# Tuning a nanobody against ribosomal protein bS16

The starting design is a nanobody that rests all three CDR loops, and some of its framework, against small ribosomal subunit protein bS16 of Syntrophomonas wolfei subsp. wolfei. Every structure and binding outcome here is computed, not measured.

Target: MATRIRLRRMGAKKSPFYRLVVADSRYPRDGRFIEELGYYNPSTTPATVKIDEEKALKWLASGAKPSDTARSLLQKQGIMARFAEIRK

Starting binder: QVQLQESGGGLVQAGGSLRLSCAASGSVDSDDRFGWYRQAPGKQRELLASIIFEELLFYADSVKDRFTISRDNAKNTVYLQINSLKPEDTAVYYCNSEVLTYGGGNPQYWGQGTQVTVSS

In silico complex, binder last:
């Protein structure tokens, strides 16, 4: 069973809001997700990123694999570095 | 550490189109947020569109049907296609890059801007 961390686009097609979610890879692409970890709101200046670090670290530790885009946000927010420290 | 240079502005008749370019150099990463802004005389600078990678797109409501942001990572260049131009689109257009860091205080870098003038 593969668990993914990915971004889901919400709102209007060209004015979206993005949620960072955990989803089972066996679910349909546009099906339910397991848990919301945070969001990226692109409409603000500076842009708003909020990620629940505790939840993110728990899912990473359980083997959830982030998409390239999700990994980048996690890394920019310091979560990937924290995860690497925890595993040492 | 990022330098941005806009180009592609100019004088154009209403209904016309321009493609603006933003060449980025320095410590540029494909996962930095890039945005296009504009500032008309006597008005505040407004966000028009933004992009992370080629995937996380955003457009302001006022332009979402006419403007398209895109990115060429090989050239470190961000584009703004601006169609169906109106006189109220007359402004200086600025490119911006932003590093999304923990705790806020995101470093931001701005170009010098390129003038777009739309005649009626």
């Amino acid at each position: 069973m593969a668990t993914r961390i990915r971004l889901r686009r919400m709102g209007a097609k060209k004015s979206p809001f993005y949620r960072l979610v955990v989803a089972d890879s066996r679910y349909p692409r546009d099906g339910r997700f397991i848990e919301e970890l945070g969001y990226y709101n692109p409409s603000t200046t500076p842009a708003t990123v909020k990620i629940d670090e505790e939840k993110a670290l728990k899912w990473l530790a359980s083997g959830a694999k982030p998409s390239d885009t999700a990994r980048s946000l996690l890394q920019k927010q310091g979560i990937m570095a924290r995860f690497a420290e925890i595993r040492k | 550490q990022v330098q941005l240079q806009e180009s592609g502005g100019g004088l154009v008749q209403a209904g016309g189109s321009l493609r603006l370019s933003c060449a980025a150099s320095g410590s540029v990463d494909s996962d930095d947020r890039f945005g296009w802004y504009r500032q008309a005389p006597g008005k505040q600078r407004e966000l028009l569109a933004s992009i992370i990678f080629e995937e996380l797109l955003f457009y302001a409501d006022s332009v979402k049907d006419r403007f398209t942001i895109s990115r060429d990572n090989a050239k470190n260049t961000v584009y703004l296609q601006i169609n169906s131009l109106k006189p109220e689109d007359t402004a200086v257009y600025y490119c911006n890059s932003e590093v999304l860091t923990y705790g806020g205080g995101n470093p931001q870098y701005w170009g010098q801007g390129t003038q777009v003038t739309v005649s009626s």

Numbering runs sequentially along each chain. CDR2 covers the target's Leu7, Tyr18, Tyr40 and Thr69, while CDR1 and CDR3 reach both its Pro42–Ala47 loop and the helix carrying Lys76. Each variant is built on the best design so far, the incumbent, and compared with it.

## D31L and Y102R

In CDR1, Asp31 hydrogen-bonds to target Ser72 and forms a salt bridge with Lys76. In CDR3, Tyr102 lies against target Gln77. What would you expect from swapping both?

Prediction: Stronger binding, probably. This variant becomes the incumbent.

Leu31 makes no lasting contact, Arg102 still meets Gln77, and binder Asp32, Phe53 and Leu100 gain contacts along the target helix. A closer fit there may explain the gain, though neither swap is isolated.

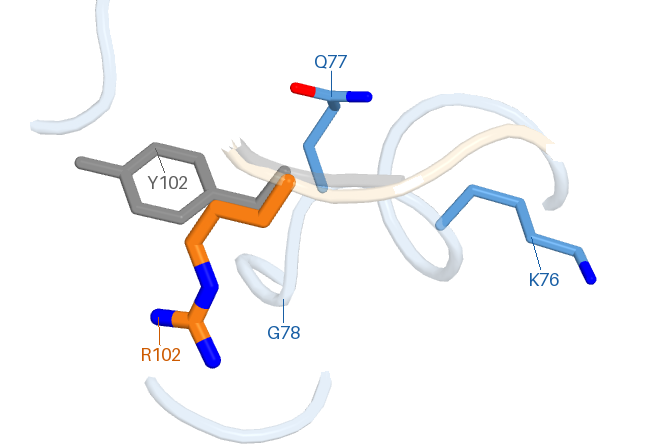
Y102R near target Lys76 and Gln77, with the old side chain gray, the new one orange and target residues blue. Here and below, any dashes link polar atoms that lie close in one sampled model; the description keeps to bonds found in a majority of the models.

## L56R and V99I

CDR2's Leu56 nestles among target Leu7, Tyr18, Tyr40 and Thr69; CDR3's Val99 has no steady partner. Does binding go up, down or stay flat?

Prediction: Far down.

No reliable pose emerges. Burying arginine's charge in a largely nonpolar patch is the likelier cause.

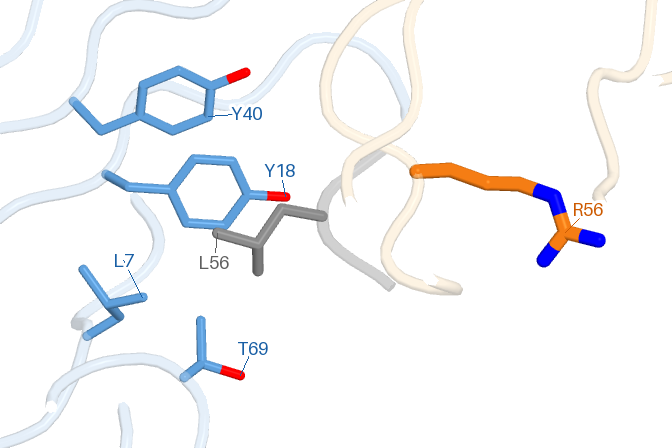
L56R laid onto the earlier pose, among target Leu7, Tyr18, Tyr40 and Thr69.

## L100M

Leu100 in CDR3 leans on target Lys76. Would methionine be preferred here?

Prediction: No, the incumbent binds better.

The pose shifts: Met100 meets target Arg8, Arg19, Phe33 and Glu36, and binder Arg33 loses its hydrogen bond to the target's Thr44 backbone. The longer, more flexible side chain may favor another surface.

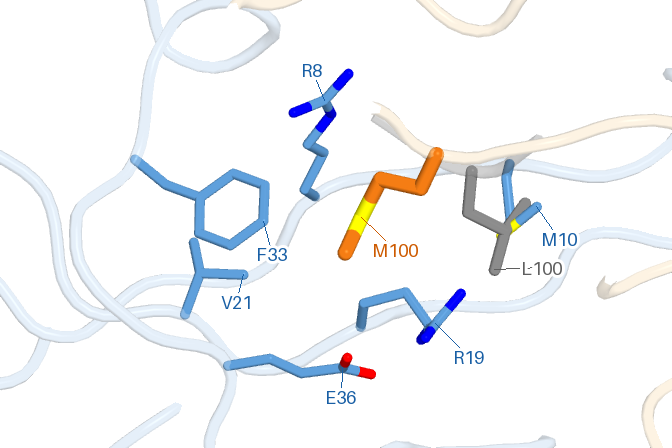
L100M near target Arg8, Arg19, Phe33 and Glu36, with the old binder laid onto the new pose.

## L57W and R102Y

The backbone of CDR2's Leu57 hydrogen-bonds to target Tyr18, and binder Arg102 touches target Gln77. Do these swaps damage binding?

Prediction: They do, severely.

The binder finds no convincing placement. Since the starting design docks with Tyr102, suspicion falls on the bulky tryptophan.

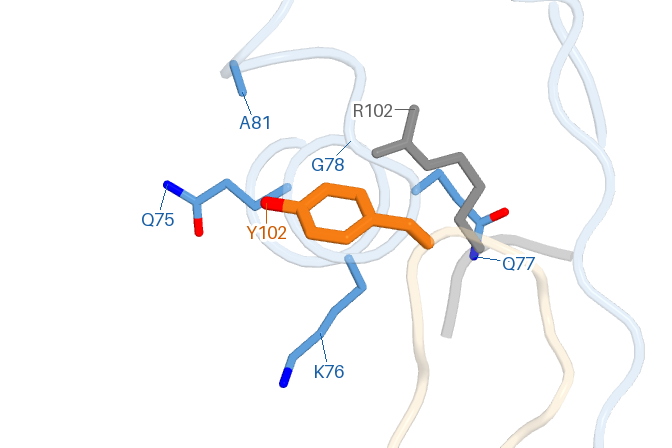
R102Y laid onto the earlier pose, near target Lys76 and Gln77.

## F53N and L56D

CDR2's Phe53 rests on target Ser72 and Leu73, while Leu56 covers the patch around target Leu7. What would you expect from making both polar?

Prediction: Weaker binding, likely.

The binder docks differently, with Asn53 hydrogen-bonding to target Tyr39, and Asp56 to target Asn41 and Thr48. These bonds apparently cannot repay the lost nonpolar packing.

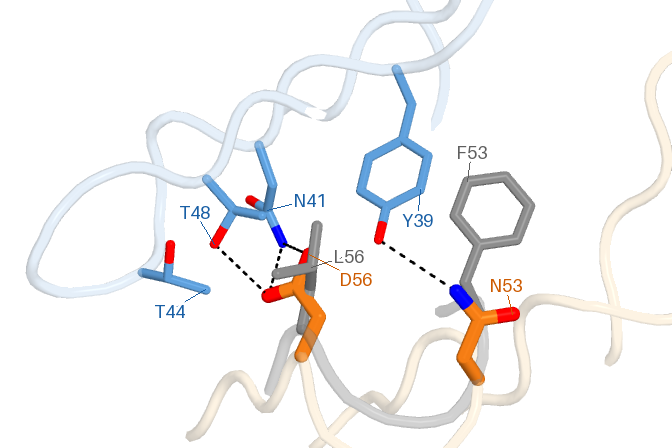
F53N and L56D near target Tyr39, Asn41 and Thr48, with the old binder laid onto the new pose.

## L56P

Binder Leu56, which reaches target strand residues Leu7, Tyr18 and Tyr40, now changes alone. Is binding up, down or flat with proline?

Prediction: Sharply down.

No dependable pose remains. Proline lacks leucine's reach and may also distort the CDR2 backbone.

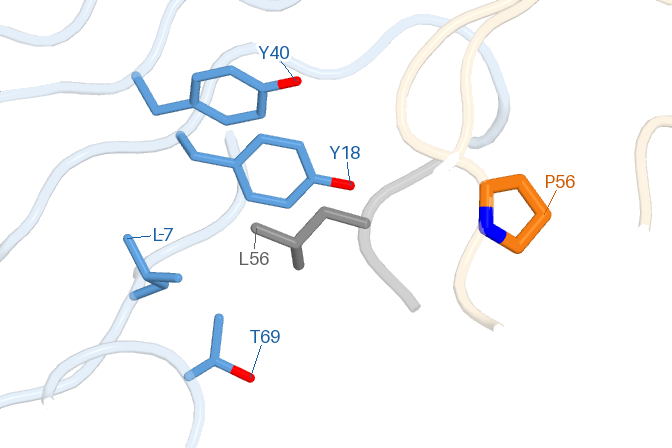
L56P laid onto the earlier pose, among target Leu7, Tyr18, Tyr40 and Thr69.

## D32G

Asp32 in CDR1 forms a salt bridge with target Lys76. Would a glycine variant be preferred?

Prediction: No, the incumbent binds better.

In a different pose, Gly32 only grazes target Arg19. Losing the charge pair, or loosening the loop, could be responsible.

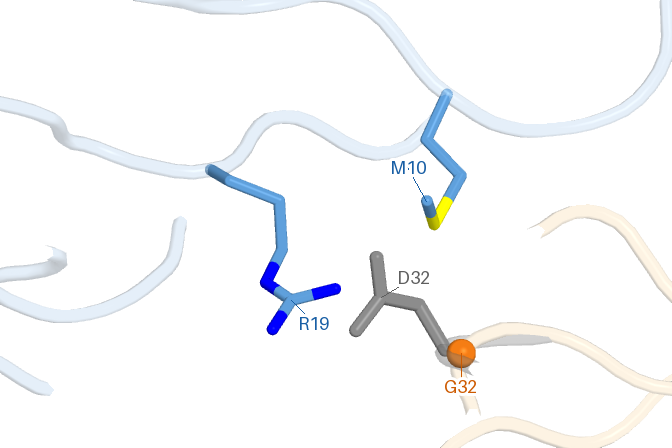
D32G near target Met10 and Arg19, with the old binder laid onto the new pose.

## F58D and Y59S

In CDR2, Phe58 contacts target Ser15, Pro42 and Ser43. Neighboring Tyr59 lies against target Lys14, its backbone hydrogen-bonding to Lys14 and Ser15. Does replacing both rings harm binding?

Prediction: It does; binding suffers greatly.

The complex has no trustworthy arrangement. Small polar side chains probably cannot cover what the rings did, though their separate effects are unknown.

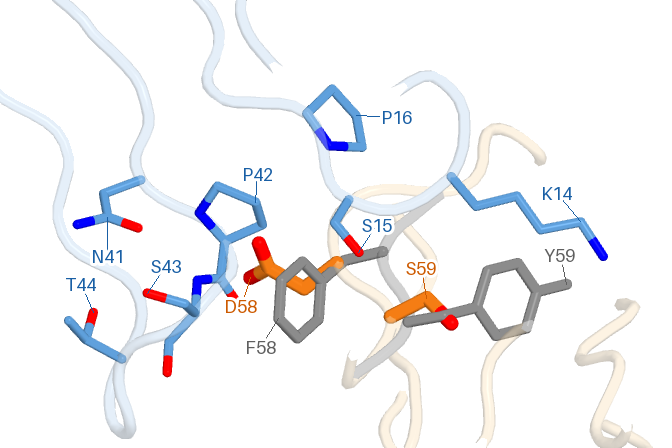
F58D and Y59S laid onto the earlier pose, near target Lys14, Ser15, Pro42 and Ser43.

## F53Y and E98Q

Binder Phe53 touches target Ser72 and Leu73. CDR3's Glu98 lies along target Pro46 and Ala47, hydrogen-bonding to the latter's backbone. What would you expect from these swaps?

Prediction: Much weaker binding, likely.

No clear pose forms. The added hydroxyl may crowd the helix, or neutral glutamine may hold the backbone less well.

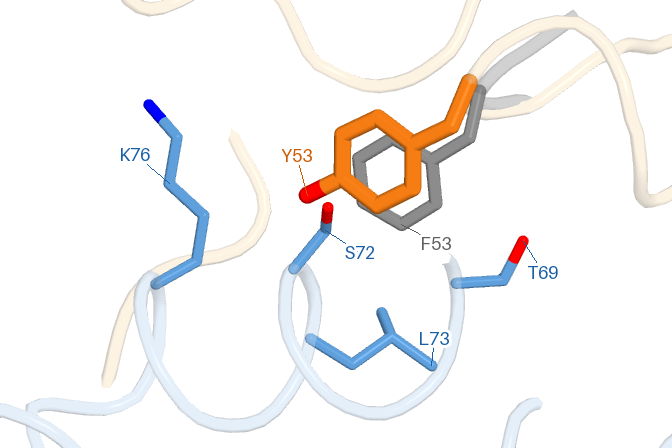
F53Y beside target Thr69, Ser72, Leu73 and Lys76.

## D32L and L57F

Binder Asp32 pairs with target Lys76, and binder Leu57 bonds through its backbone to target Tyr18. Up, down or flat after both swaps?

Prediction: Far down.

The binder cannot be placed reliably. Leucine cannot keep the salt bridge, and a ring at position 57 may add strain.

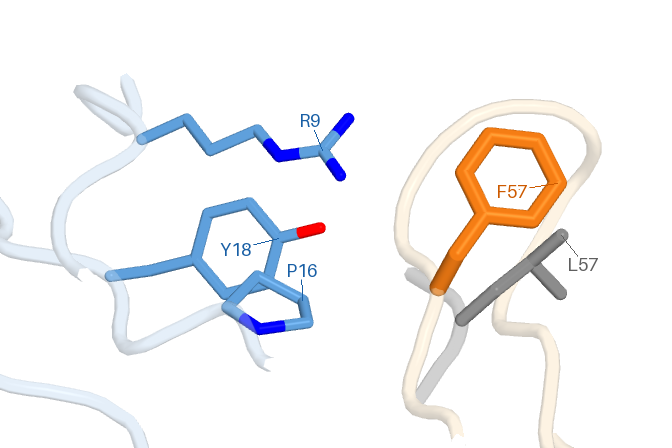
L57F beside target Arg9, Pro16 and Tyr18.

## I52L

Ile52 in CDR2 sits against target Tyr40. Would its isomer leucine be preferred?

Prediction: Yes, it binds better. I52L joins D31L and Y102R in the incumbent.

Leu52 touches the same tyrosine, so the contacts alone do not explain the gain. Moving the branch away from the backbone may ease the fit against the ring.

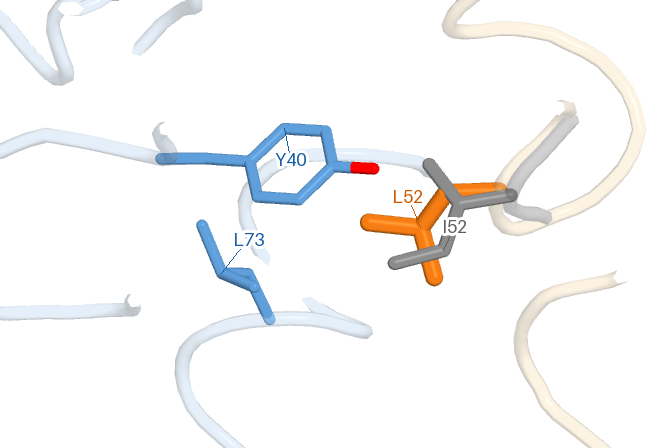
I52L beside target Tyr40 and Leu73.

## Q108A

Gln108 in CDR3 only brushes target Thr45 and Pro46. Does trimming it to alanine damage binding?

Prediction: It doesn't; binding is about the same, and the incumbent stays.

Ala108 has no steady partner, while binder Leu100 gains target Val49 and binder Asn106 bonds to the target's Ala47 backbone. The glutamine seems to contribute little.

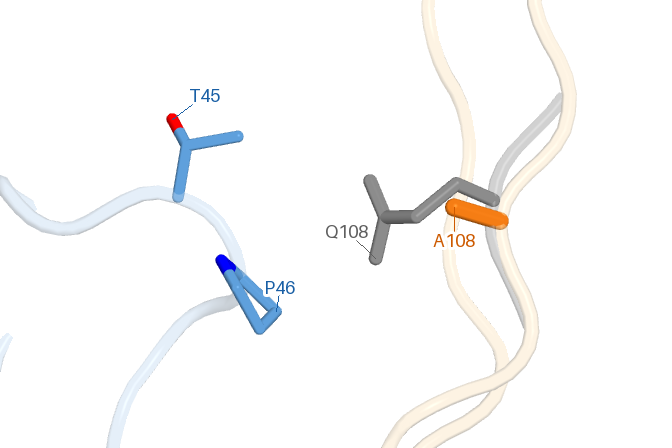
Q108A beside target Thr45 and Pro46.

## R102D

In the current incumbent, Arg102 touches target Gln77 and forms a salt bridge with Glu53, close to the target's like-charged Arg82. What would you expect from reversing its charge?

Prediction: Much weaker binding, likely.

The binder relocates, and the Asp102 backbone hydrogen-bonds to target Arg8 and Arg9. Pairing with Glu53 plausibly matters more than avoiding Arg82.

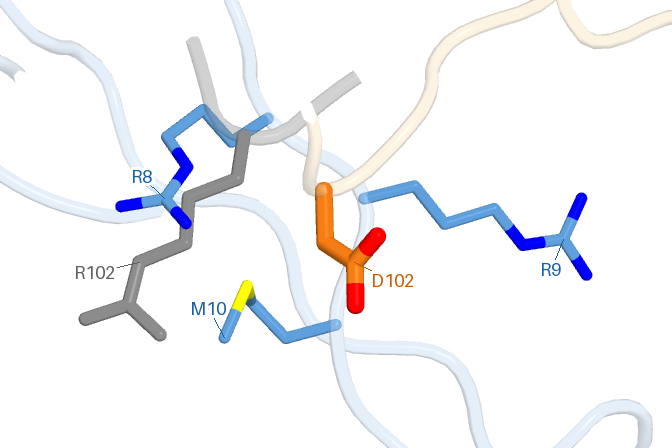
R102D near target Arg8, Arg9 and Met10, with the old binder laid onto the new pose.

## E55P

Glu55 in CDR2 hydrogen-bonds to target Thr69. Does proline send binding up, down or neither?

Prediction: Roughly flat, so the swap is not kept.

Pro55 rests against Thr69 instead. That packing may offset the lost hydrogen bond, or the bond may be worth little.

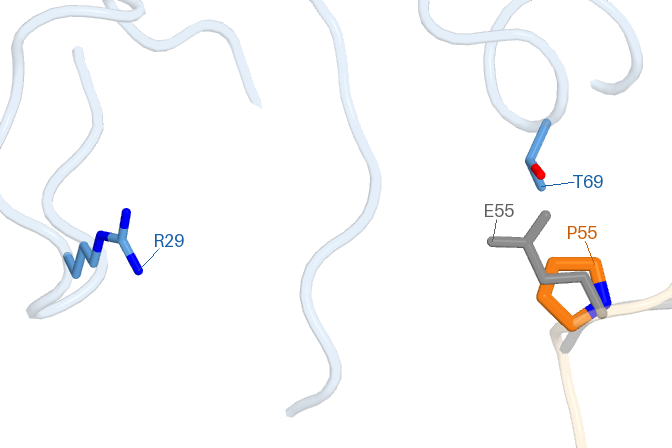
E55P beside target Arg29 and Thr69.

## D32F and L56N

Binder Asp32 holds target Lys76, and binder Leu56 fills the patch by target Tyr18 and Tyr40. Would this double swap be preferred?

Prediction: No, the incumbent binds far better.

No credible pose survives, probably because a charge pair and a nonpolar anchor disappear together.

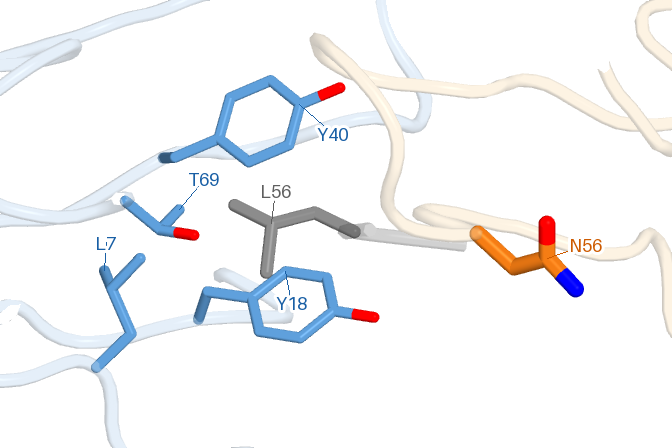
L56N laid onto the earlier pose, among target Leu7, Tyr18, Tyr40 and Thr69.

## L56I

Binder Leu56 contacts target Leu7, Tyr18, Tyr40 and Thr69. Does isoleucine, equal in size, damage binding?

Prediction: It does; binding suffers.

Ile56 keeps those partners, and binder Leu100 and Asn106 even gain contacts with target Val49 and Ala47, respectively. None of this explains the loss; the patch may be sensitive to side-chain shape.

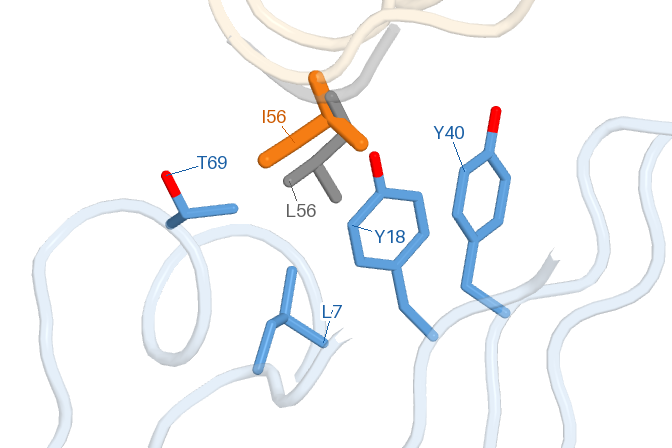
L56I among target Leu7, Tyr18, Tyr40 and Thr69.

## E98D

Binder Glu98 lies along target Pro46 and Ala47 and bonds to the Ala47 backbone. What would you expect from a shorter acid?

Prediction: Much weaker binding, likely.

Asp98 keeps the bond and the Pro46 contact but loses its packing against Ala47. Binder Leu56 loses target Leu7 and binder Leu100 loses target Lys76, although binder Glu55 and Asn106 gain contacts. Holding the bond with less reach may pull the interface out of alignment.

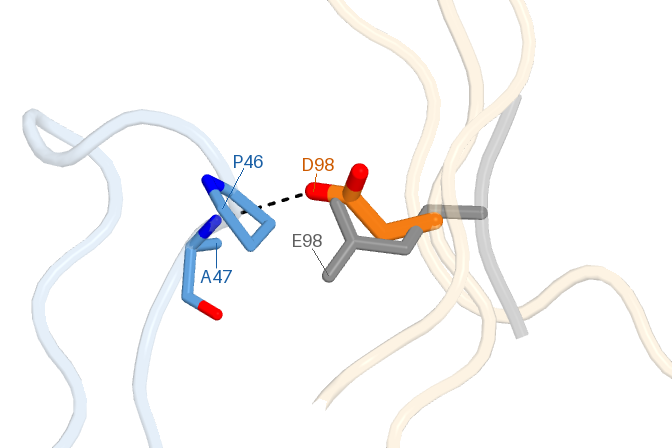
E98D beside target Pro46 and Ala47.

## F53I

Binder Phe53 now spans Ser72, Leu73 and Lys76 on the target helix. Up, down or flat with isoleucine?

Prediction: Down.

Ile53 retains Ser72 and Leu73 but misses Lys76, while binder Leu100 picks up target Val49. The broad ring probably covers the helix better.

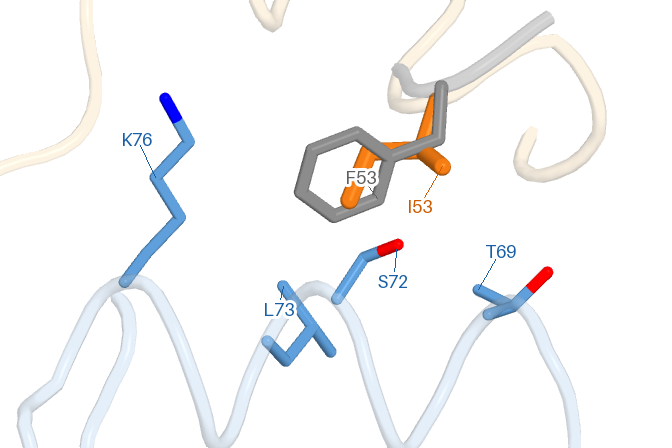
F53I beside target Thr69, Ser72, Leu73 and Lys76.

## R33H and L56T

CDR1's Arg33 hydrogen-bonds to target Tyr40 and the backbones of Pro42 and Thr44, and touches Ala47. Binder Leu56 occupies the patch around target Leu7. Would this variant be preferred?

Prediction: No, the incumbent binds far better.

Its placement is uncertain. Histidine probably cannot span arginine's network, and threonine offers less nonpolar surface; either could account for the loss.

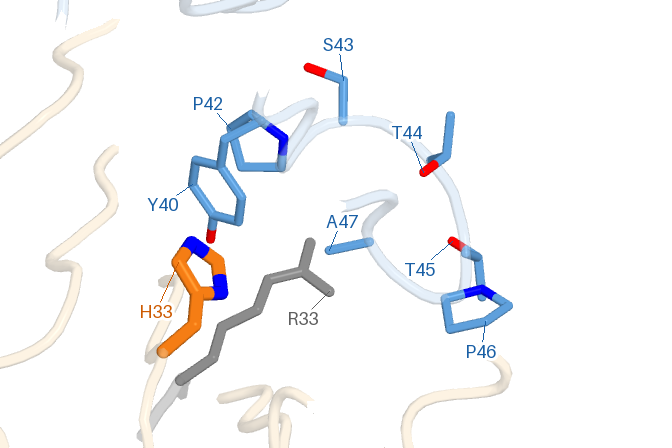
R33H beside target Tyr40, Pro42, Thr44 and Ala47.

## What bS16 wants from a binder

The best design carries D31L, I52L and Y102R. It is predicted to bind far better than the start, with moderate confidence in its modelled interface.

Final binder: QVQLQESGGGLVQAGGSLRLSCAASGSVDSLDRFGWYRQAPGKQRELLASILFEELLFYADSVKDRFTISRDNAKNTVYLQINSLKPEDTAVYYCNSEVLTRGGGNPQYWGQGTQVTVSS

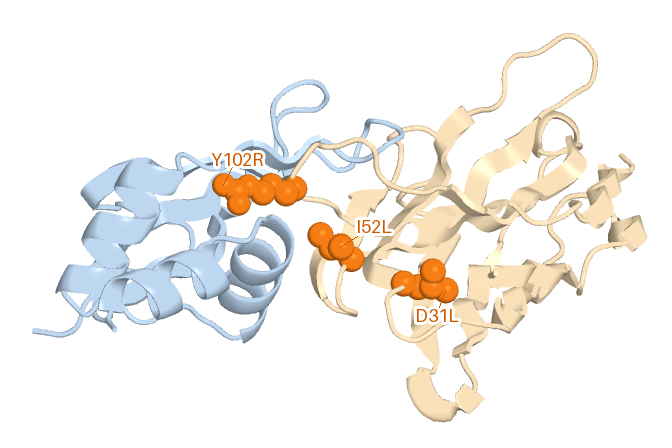
The final complex, with the target pale blue, the binder pale orange and the side chains changed by D31L, I52L and Y102R as orange spheres.

The predictions favor a closely shaped nonpolar core in CDR2: Leu56 among target Leu7, Tyr18, Tyr40 and Thr69, Leu52 against target Tyr40, and Phe53 across the target helix. Isoleucine fares worse at all three positions, so being hydrophobic is not enough.

Around that core, they favor binder Asp32 facing target Lys76, binder Arg102 facing target Glu53, and a full-length glutamate at binder position 98 reaching the target's Ala47 backbone. The binder's Arg33, Leu57, Phe58 and Tyr59 also look worth keeping, though that evidence comes only from double swaps. Binder positions 55 and 108 tolerate the swaps tried.

The predictions disfavor proline or polar side chains at binder position 56, removing the acid at 32, shortening it at 98, methionine at 100 and a negative charge at 102. New contacts elsewhere do not reliably make up for disturbing these positions.